Antibody substitutions against an HTH LytTR-type domain

The target was an HTH LytTR-type domain-containing protein.

Target sequence: MIKINYPQSNEILFLRGDINYTEFHLVDGKKVVSSFTLLRHQEKLGGFIRVSKNHLVNPEYVEEMELFGVYASLKMANGNLLKISRRRINYVKNSISIIK

Starting antibody Fv, numbered sequentially along each chain: VH: EVQLVESGAEVKKPGSSVKVSCKASGGNFRTMRFSWVRQAPGQGLEWMGRILVRPDFTDYAQKFQGRVTITADESTSTAYMELSSLRSEDTAVYYCAREEKVGLKAYLAYWGQGTTVTVSS VL: QSALTQPASVSGSLGQSVTISCTGTSSDGGGLDFVSWYQQHPGKAPNLMIYLTTRQSGVSNRFSGSKSGNTASLTISGLQAEDEADYYCSSYLSGSRIVFGGGTKLTVL

Modelled complex:
């Protein structure tokens, strides 16, 4: 046993990145901190959606996408509202849209 | 294999409450999502609300706000729906259903057998 | 708020095809972009048949779903006696809240 194990995808609501670290926000309310960048985690977490510079979300725990003119937010299953950067709005909308 | 088994039929007086249980098997309960749907005699289906077991998120239809409480117990793999201040028009069959998603859209993939609740004076 | 509109009843003869419509009246972001269909025999729980255009496991390919504009359709080909049941469509009002159509009774003649 060396370090905290990497959380399973179904345990993760979203990741919040800072310059040199990333927080995993878990479904049980706990947080896990990583010294890797958000981009590095994004490469490992297939299917997670980058919604802004600072947030990578698990689409399984997105409950709503709210659109207000040129602004948008995601409502997460824990009630958190995460803003979507303007340039990513169409990408996020398409990524969570119904397929087929 | 997912199976949903609901509690037995109930006869209730107006003004009381009922709590229906839904025992789930065949999967990881903590990742499950449940809807509750009722059907009055001779009527259609009416969505009441849902729960995500983790992170214990609930969403209720406006009609039932303030009267319905949906909960889940991980230790028994059981979801519950409690409806308070019962009236005769609450006489219905109450179904639990397990949700599955495509994108943001949920559909009711598996259903319990239904619980008949009769409200009479 | 507006419900999904289904015909109260439809009928068809054995071996024929019938189509059950589901028309949305919602004007918010929960329009008719996703529909699921449920079959209910008398005294039984509903069963999922189709979500969007995908059949649930174990559902006959005689059942198909389609959508055009604000109307979704369930088509049942090669009608059999056991197809006689109530059929409900379901979609979203707004956000994640689910709504059902009023149901359609299918009679097999």

Every structure and change in binding described here was computed, not measured.

The heavy-chain L52D + light-chain D33S + light-chain G95K substitutions reduced predicted affinity relative to the starting design, the first template. Neither molecule could be placed reliably on the target, so no contact explained the loss.

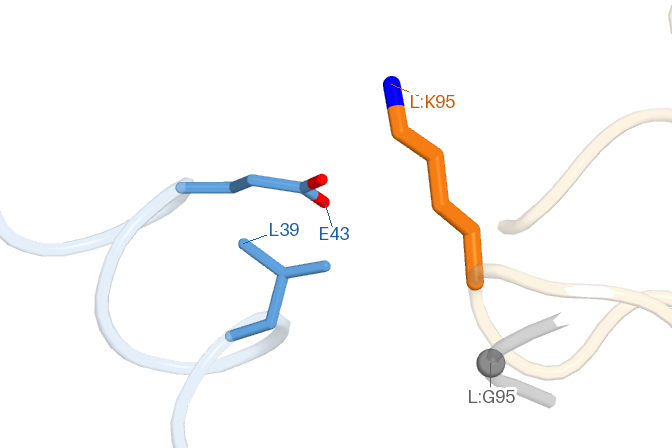
Light-chain G95K near target Leu39 and Glu43, with the template overlaid on the mutant pose (old side chain gray, new orange, target blue). Each close-up shows one of several predicted models, with close polar atoms joined by dashes; only those that persist from model to model count as bonds in the text.

Introduced into the template, heavy-chain R33Y + heavy-chain K105V + light-chain S96H produced a loss in predicted binding. Two positive charges were removed, but with both poses uncertain, their role was unknown.

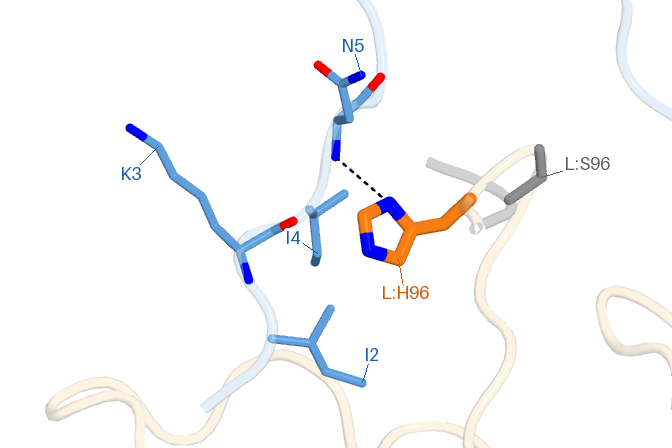
Light-chain S96H near target Ile2 through Asn5, overlaid in the mutant pose.

For heavy-chain F57L + K101M + V102F, the prediction was worse binding. CDR-H3 became more hydrophobic and CDR-H2 lost an aromatic ring, but no dependable pose showed which mattered.

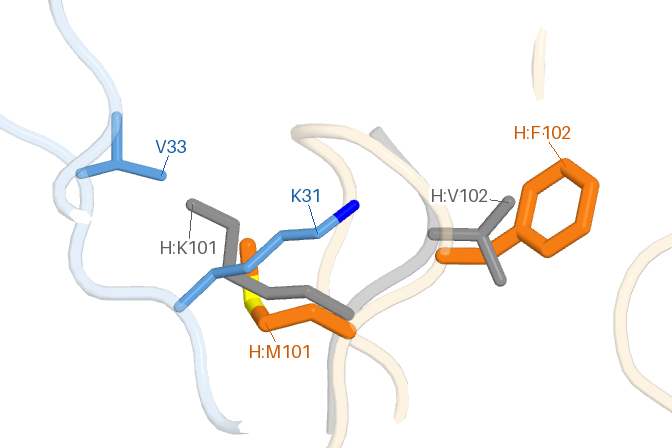
Heavy-chain K101M + V102F near target Lys31 and Val33, overlaid in the mutant pose.

In the heavy-chain V102Y + L104I + K105L mutant, the modelled interaction was weakened. Again CDR-H3 lost a lysine and gained a ring, and again its placement was too uncertain to interpret.

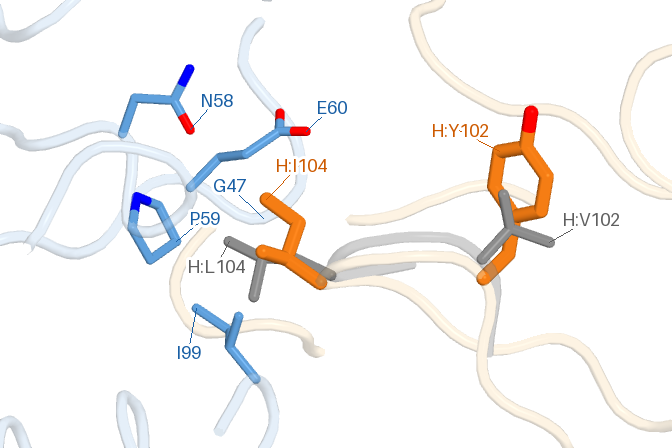
Heavy-chain V102Y + L104I near target Asn58, Pro59, Glu60 and Ile99, overlaid in the mutant pose.

The light-chain Q56A substitution was roughly neutral with respect to predicted affinity and was not kept. This CDR-L2 amide appeared to matter little, although the pose remained unresolved.

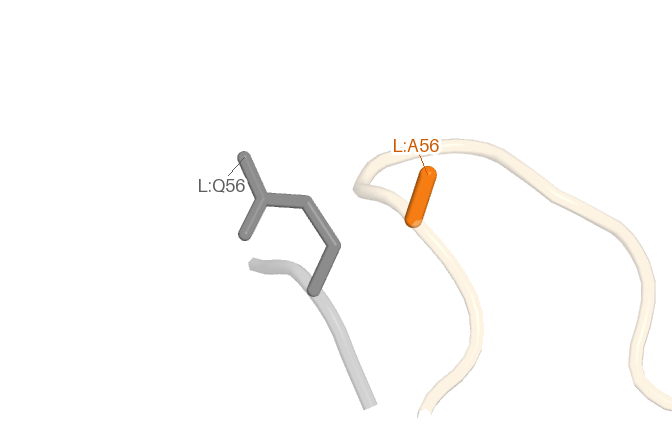
Light-chain Q56A, with no target residue near enough to draw.

Placed in the template, light-chain G95H produced essentially no change in predicted binding. CDR-L3 tolerated a ring in place of glycine, but no clear pose emerged, and the template stayed.

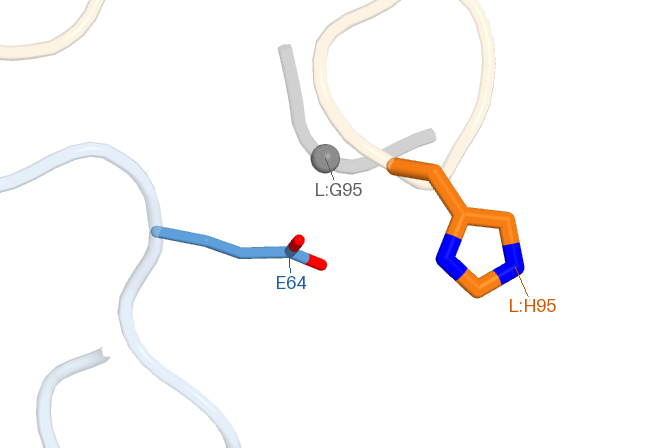
Light-chain G95H near target Glu64.

For heavy-chain F57L alone, the computed verdict was worse. Leucine kept this CDR-H2 position hydrophobic without matching phenylalanine, for reasons the uncertain poses could not reveal.

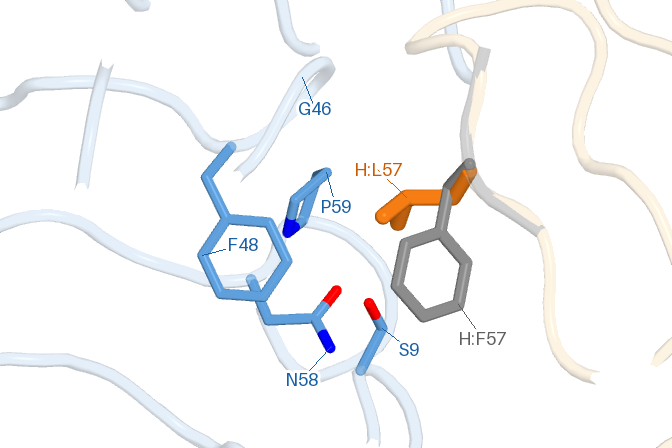
Heavy-chain F57L near target Ser9, Phe48, Asn58 and Pro59, overlaid in the mutant pose.

In the heavy-chain E99Q mutant, the predicted interaction was greatly strengthened, and this became the template. The antibody now adopted a well-defined pose, yet Gln99 in CDR-H3 made no consistent target contact, so the benefit was probably indirect. Glutamine is about the size of glutamate but uncharged. Removing the charge may have eased the approach to target Glu60, Glu63 and Glu64, or changed the loop's preferred shape.

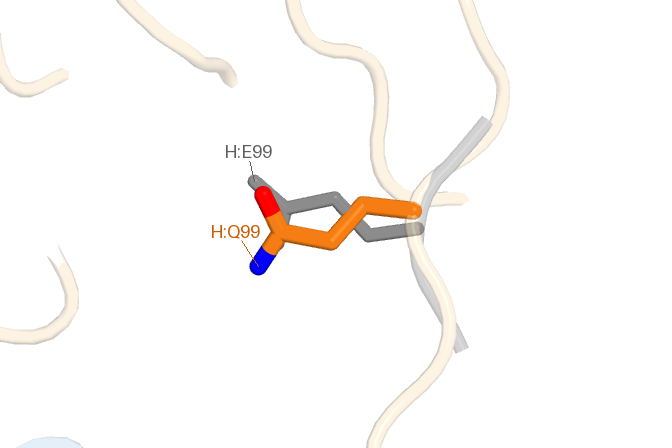
Heavy-chain E99Q, with no target residue near enough to draw.

The heavy-chain G103N substitution sharply reduced predicted affinity. Gly103 in CDR-H3 had only grazed target Ile96, yet with asparagine the pose became uncertain. The loop may have needed glycine's small size or backbone freedom, since so slight a contact was unlikely to explain the loss.

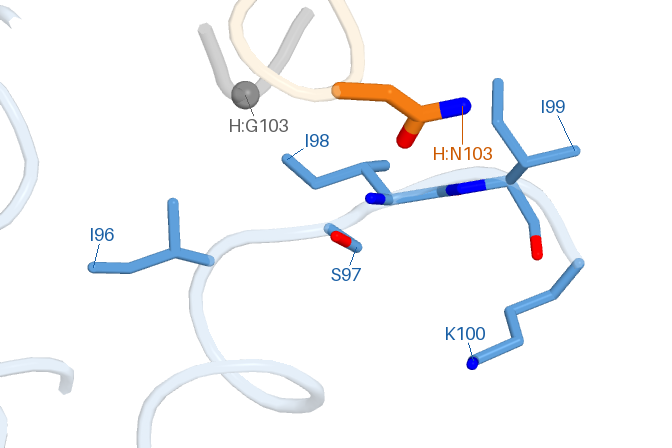
Heavy-chain G103N near target Ile96 through Lys100, overlaid in the template pose.

Introduced into the template, heavy-chain K101N produced a large loss in predicted binding. Lys101 in CDR-H3 had hydrogen-bonded to the backbone of target Val62, and the mutant had no reliable pose. Asparagine can also donate hydrogen bonds, but it probably lacked the reach and positive charge suited to this acidic stretch.

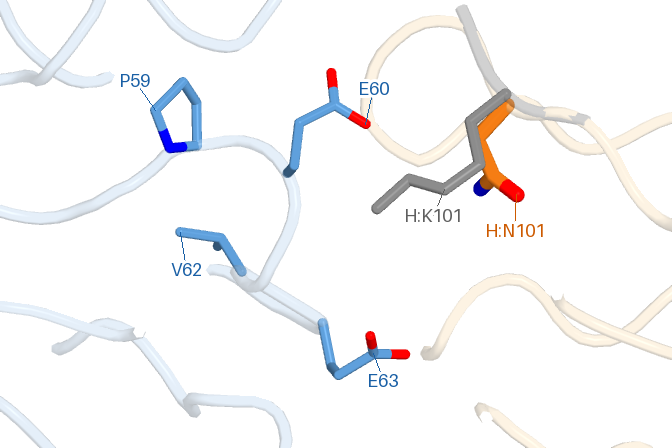
Heavy-chain K101N near target Pro59, Glu60, Val62 and Glu63, overlaid in the template pose.

For heavy-chain R50Y + P55I + K105V, the prediction was far worse binding. In CDR-H2, Arg50 had formed a salt bridge with target Glu63, while Pro55 had nestled against target Leu13, Val27, Tyr61, Ala77 and Asn78. Heavy-chain Lys105 had no lasting contact. The mutant could not be placed with confidence, and although the CDR-H2 changes were the likelier causes, their effects could not be separated.

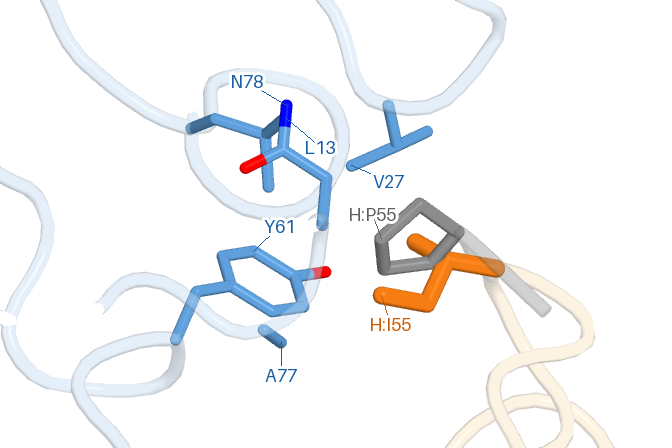
Heavy-chain P55I near target Leu13, Val27, Tyr61, Ala77 and Asn78.

In the heavy-chain K101R mutant, the modelled interaction was strengthened, and it became the template. Arginine kept the hydrogen bond to the target Val62 backbone, added one to the Pro59 backbone and formed a salt bridge with Glu63. Its broad guanidinium group can serve several acceptors at once, which in this background apparently outweighed heavy-chain Pro55 losing contact with target Leu13 and Asn78.

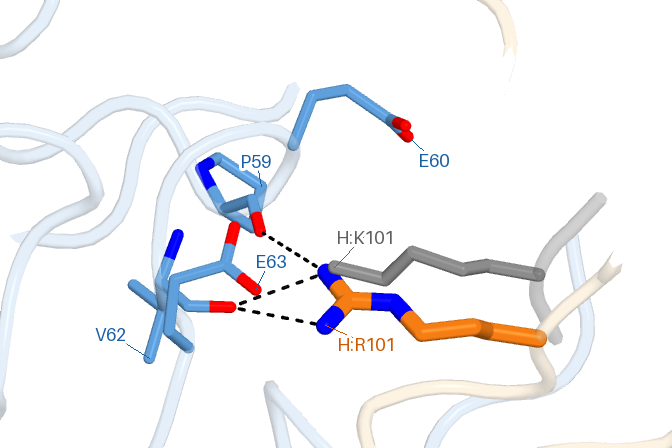
Heavy-chain K101R near target Pro59, Glu60, Val62 and Glu63.

The heavy-chain L104M + heavy-chain K105S + light-chain S94N substitutions reduced predicted affinity. In CDR-H3, Met104 retained leucine's packing against target Val62, Glu63, Glu64 and Ile96 and added a backbone-to-backbone hydrogen bond with Ile96. Ser105 rested against target Ile98, whereas lysine had only brushed Ser97. Light-chain position 94 stayed in marginal contact with target Glu64. Elsewhere, heavy-chain Pro55 regained target Leu13, and heavy-chain Val102 and light-chain Phe34 met target Ile98. These added contacts did not explain the loss.

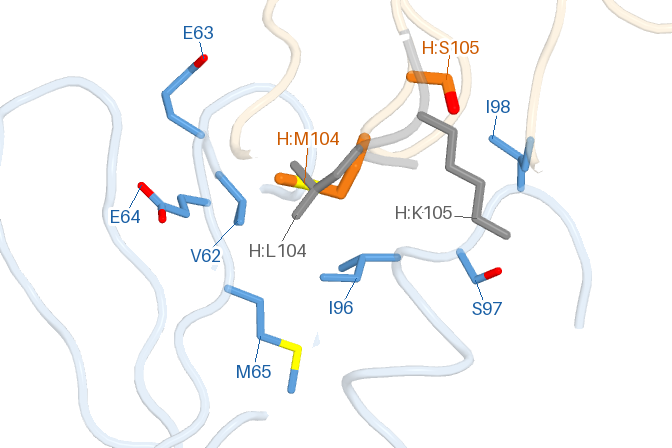
Heavy-chain L104M + K105S near target Val62 through Met65 and Ile96 through Ile98.

Placed in the template, heavy-chain P55S produced a large loss in predicted binding. Proline's packing against target Val27, Tyr61 and Ala77 gave way to a hydrogen bond from serine to the Ala77 backbone. Neighbouring heavy-chain Arg54 gained contacts with target Asn10 and Tyr61. These apparently could not replace a nonpolar ring that covered a largely hydrophobic patch and probably stiffened the loop.

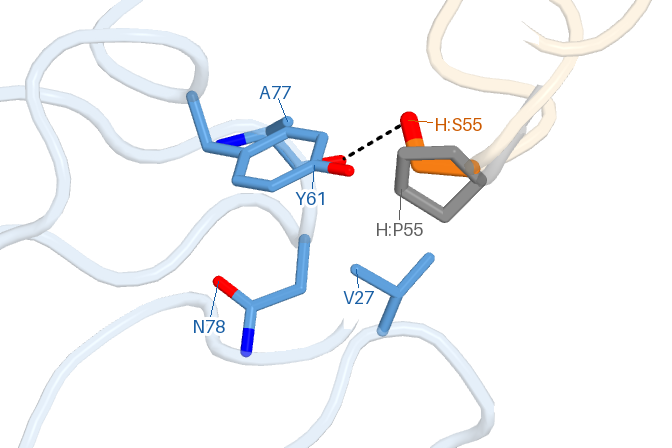
Heavy-chain P55S near target Val27, Tyr61, Ala77 and Asn78.

For light-chain S96D, the computed verdict was far worse. Serine in CDR-L3 had just reached target Glu63, and aspartate put a second negative charge beside it. Glu63 lost its salt bridge with heavy-chain Arg101 and its packing with heavy-chain Phe57. Repulsion was the likely cause, and a new backbone hydrogen bond from light-chain Gly95 to target Glu64 did not compensate.

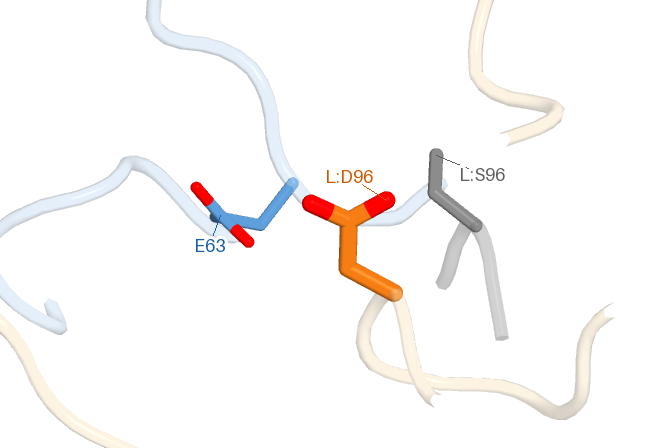
Light-chain S96D near target Glu63.

In the heavy-chain F57T + heavy-chain R101K + light-chain S96G mutant, the predicted interaction was strengthened, and all three substitutions entered the template. Phe57 had lain against target Glu63, Lys75 and Ala77, whereas threonine, with its small polar side chain, hydrogen-bonded to the Ala77 backbone. Lys101 kept the bonds to the target Pro59 and Val62 backbones and traded the Glu63 salt bridge for packing against Glu60. Gly96 skimmed target Glu64 instead of Glu63.

Elsewhere in the heavy chain, Thr31 met target Asn10, Pro55 regained target Leu13, Leu52 shifted from target Tyr61 to Ala77, and Leu104 left target Glu63. With so much adjusting together, this mutant alone could not assign the credit.

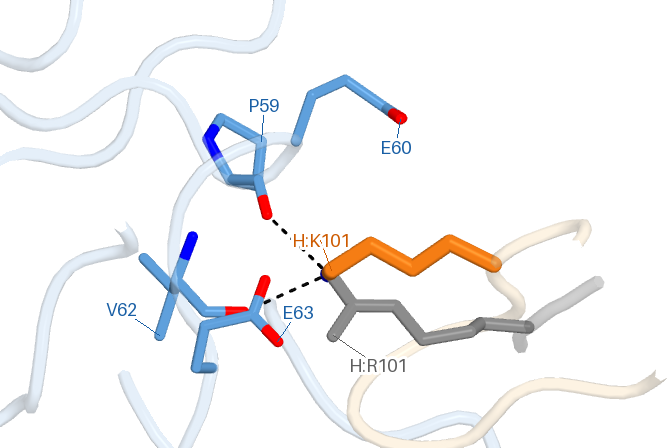
Heavy-chain R101K near target Pro59, Glu60, Val62 and Glu63.

The heavy-chain E100L + heavy-chain K101R + light-chain F34Y substitutions reduced predicted affinity. Position 100 made no stable target contact in either form. Arg101 bonded to the backbones of target Glu60 and Val62, rather than Pro59 and Val62, and formed a salt bridge with Glu63. Heavy-chain Gly103 gained a backbone hydrogen bond with target Ile99, and heavy-chain Leu104 regained Glu63. In CDR-L1, tyrosine lost phenylalanine's packing against target Ile98, perhaps because its hydroxyl suited that nonpolar contact poorly, though its share of the loss was unknown.

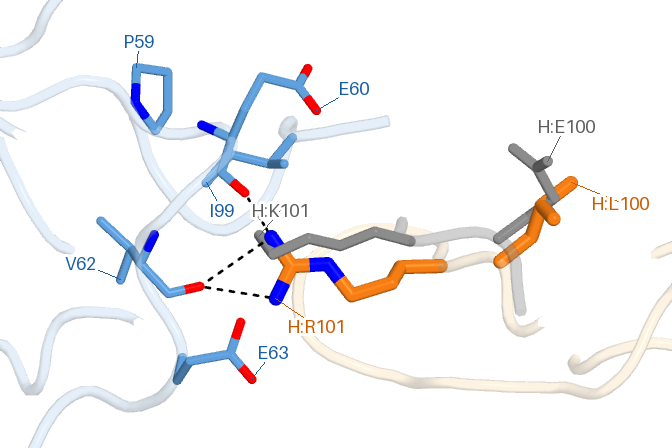
Heavy-chain E100L + K101R near target Pro59, Glu60, Val62, Glu63 and Ile99.

Introduced alone into the template, heavy-chain K101R produced a loss in predicted binding. Arginine kept lysine's hydrogen bonds and added one to the target Glu60 backbone, along with the Glu63 salt bridge. Heavy-chain Gly103 and Leu104 again gained target Ile99 and Glu63, respectively, while heavy-chain Pro55 lost target Leu13. That contact had also been lost when K101R helped, so it did not explain the reversal. The preference at position 101 evidently depended on heavy-chain F57T, light-chain S96G or both.

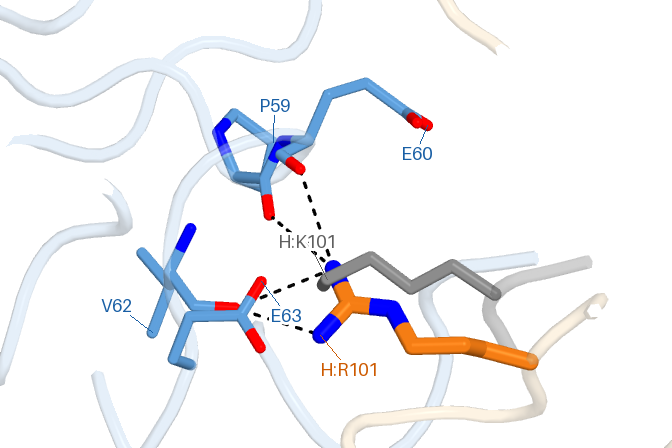
Heavy-chain K101R near target Pro59, Glu60, Val62 and Glu63.

The best design overall carried heavy-chain F57T + heavy-chain E99Q + light-chain S96G, with heavy-chain position 101 back at its original lysine. Its interface was confidently modelled, and its predicted binding was far better than that of the start.

Final sequence: VH: EVQLVESGAEVKKPGSSVKVSCKASGGNFRTMRFSWVRQAPGQGLEWMGRILVRPDTTDYAQKFQGRVTITADESTSTAYMELSSLRSEDTAVYYCARQEKVGLKAYLAYWGQGTTVTVSS VL: QSALTQPASVSGSLGQSVTISCTGTSSDGGGLDFVSWYQQHPGKAPNLMIYLTTRQSGVSNRFSGSKSGNTASLTISGLQAEDEADYYCSSYLSGGRIVFGGGTKLTVL

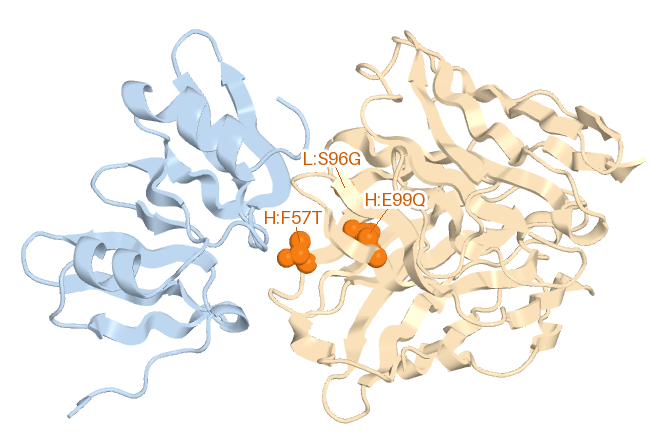
The final complex, with the target pale blue, the antibody pale orange and side chains differing from the start as orange spheres.

The predictions favored positive charge facing the target's acidic stretch. Heavy-chain Arg33 and Arg50 paired with target Glu63, and heavy-chain position 101 needed a long basic side chain to reach the target backbone at Val62, with lysine preferred in the final background. Neutral glutamine was strongly favored over glutamate at heavy-chain position 99, even without direct contact.

Around this polar centre, the models favored nonpolar packing: heavy-chain Pro55 on the target patch around Val27 and Tyr61, heavy-chain Leu104 against target Val62 and Ile96, and heavy-chain Val102 with light-chain Phe34 and Leu52 around target Ile98. Heavy-chain Thr57 and light-chain Gly96 did well in combination with heavy-chain Lys101. The predictions argued against an acid beside target Glu63, serine in place of heavy-chain Pro55, and asparagine in place of heavy-chain Lys101 or Gly103. They also showed that extra contacts alone were no assurance of a better design.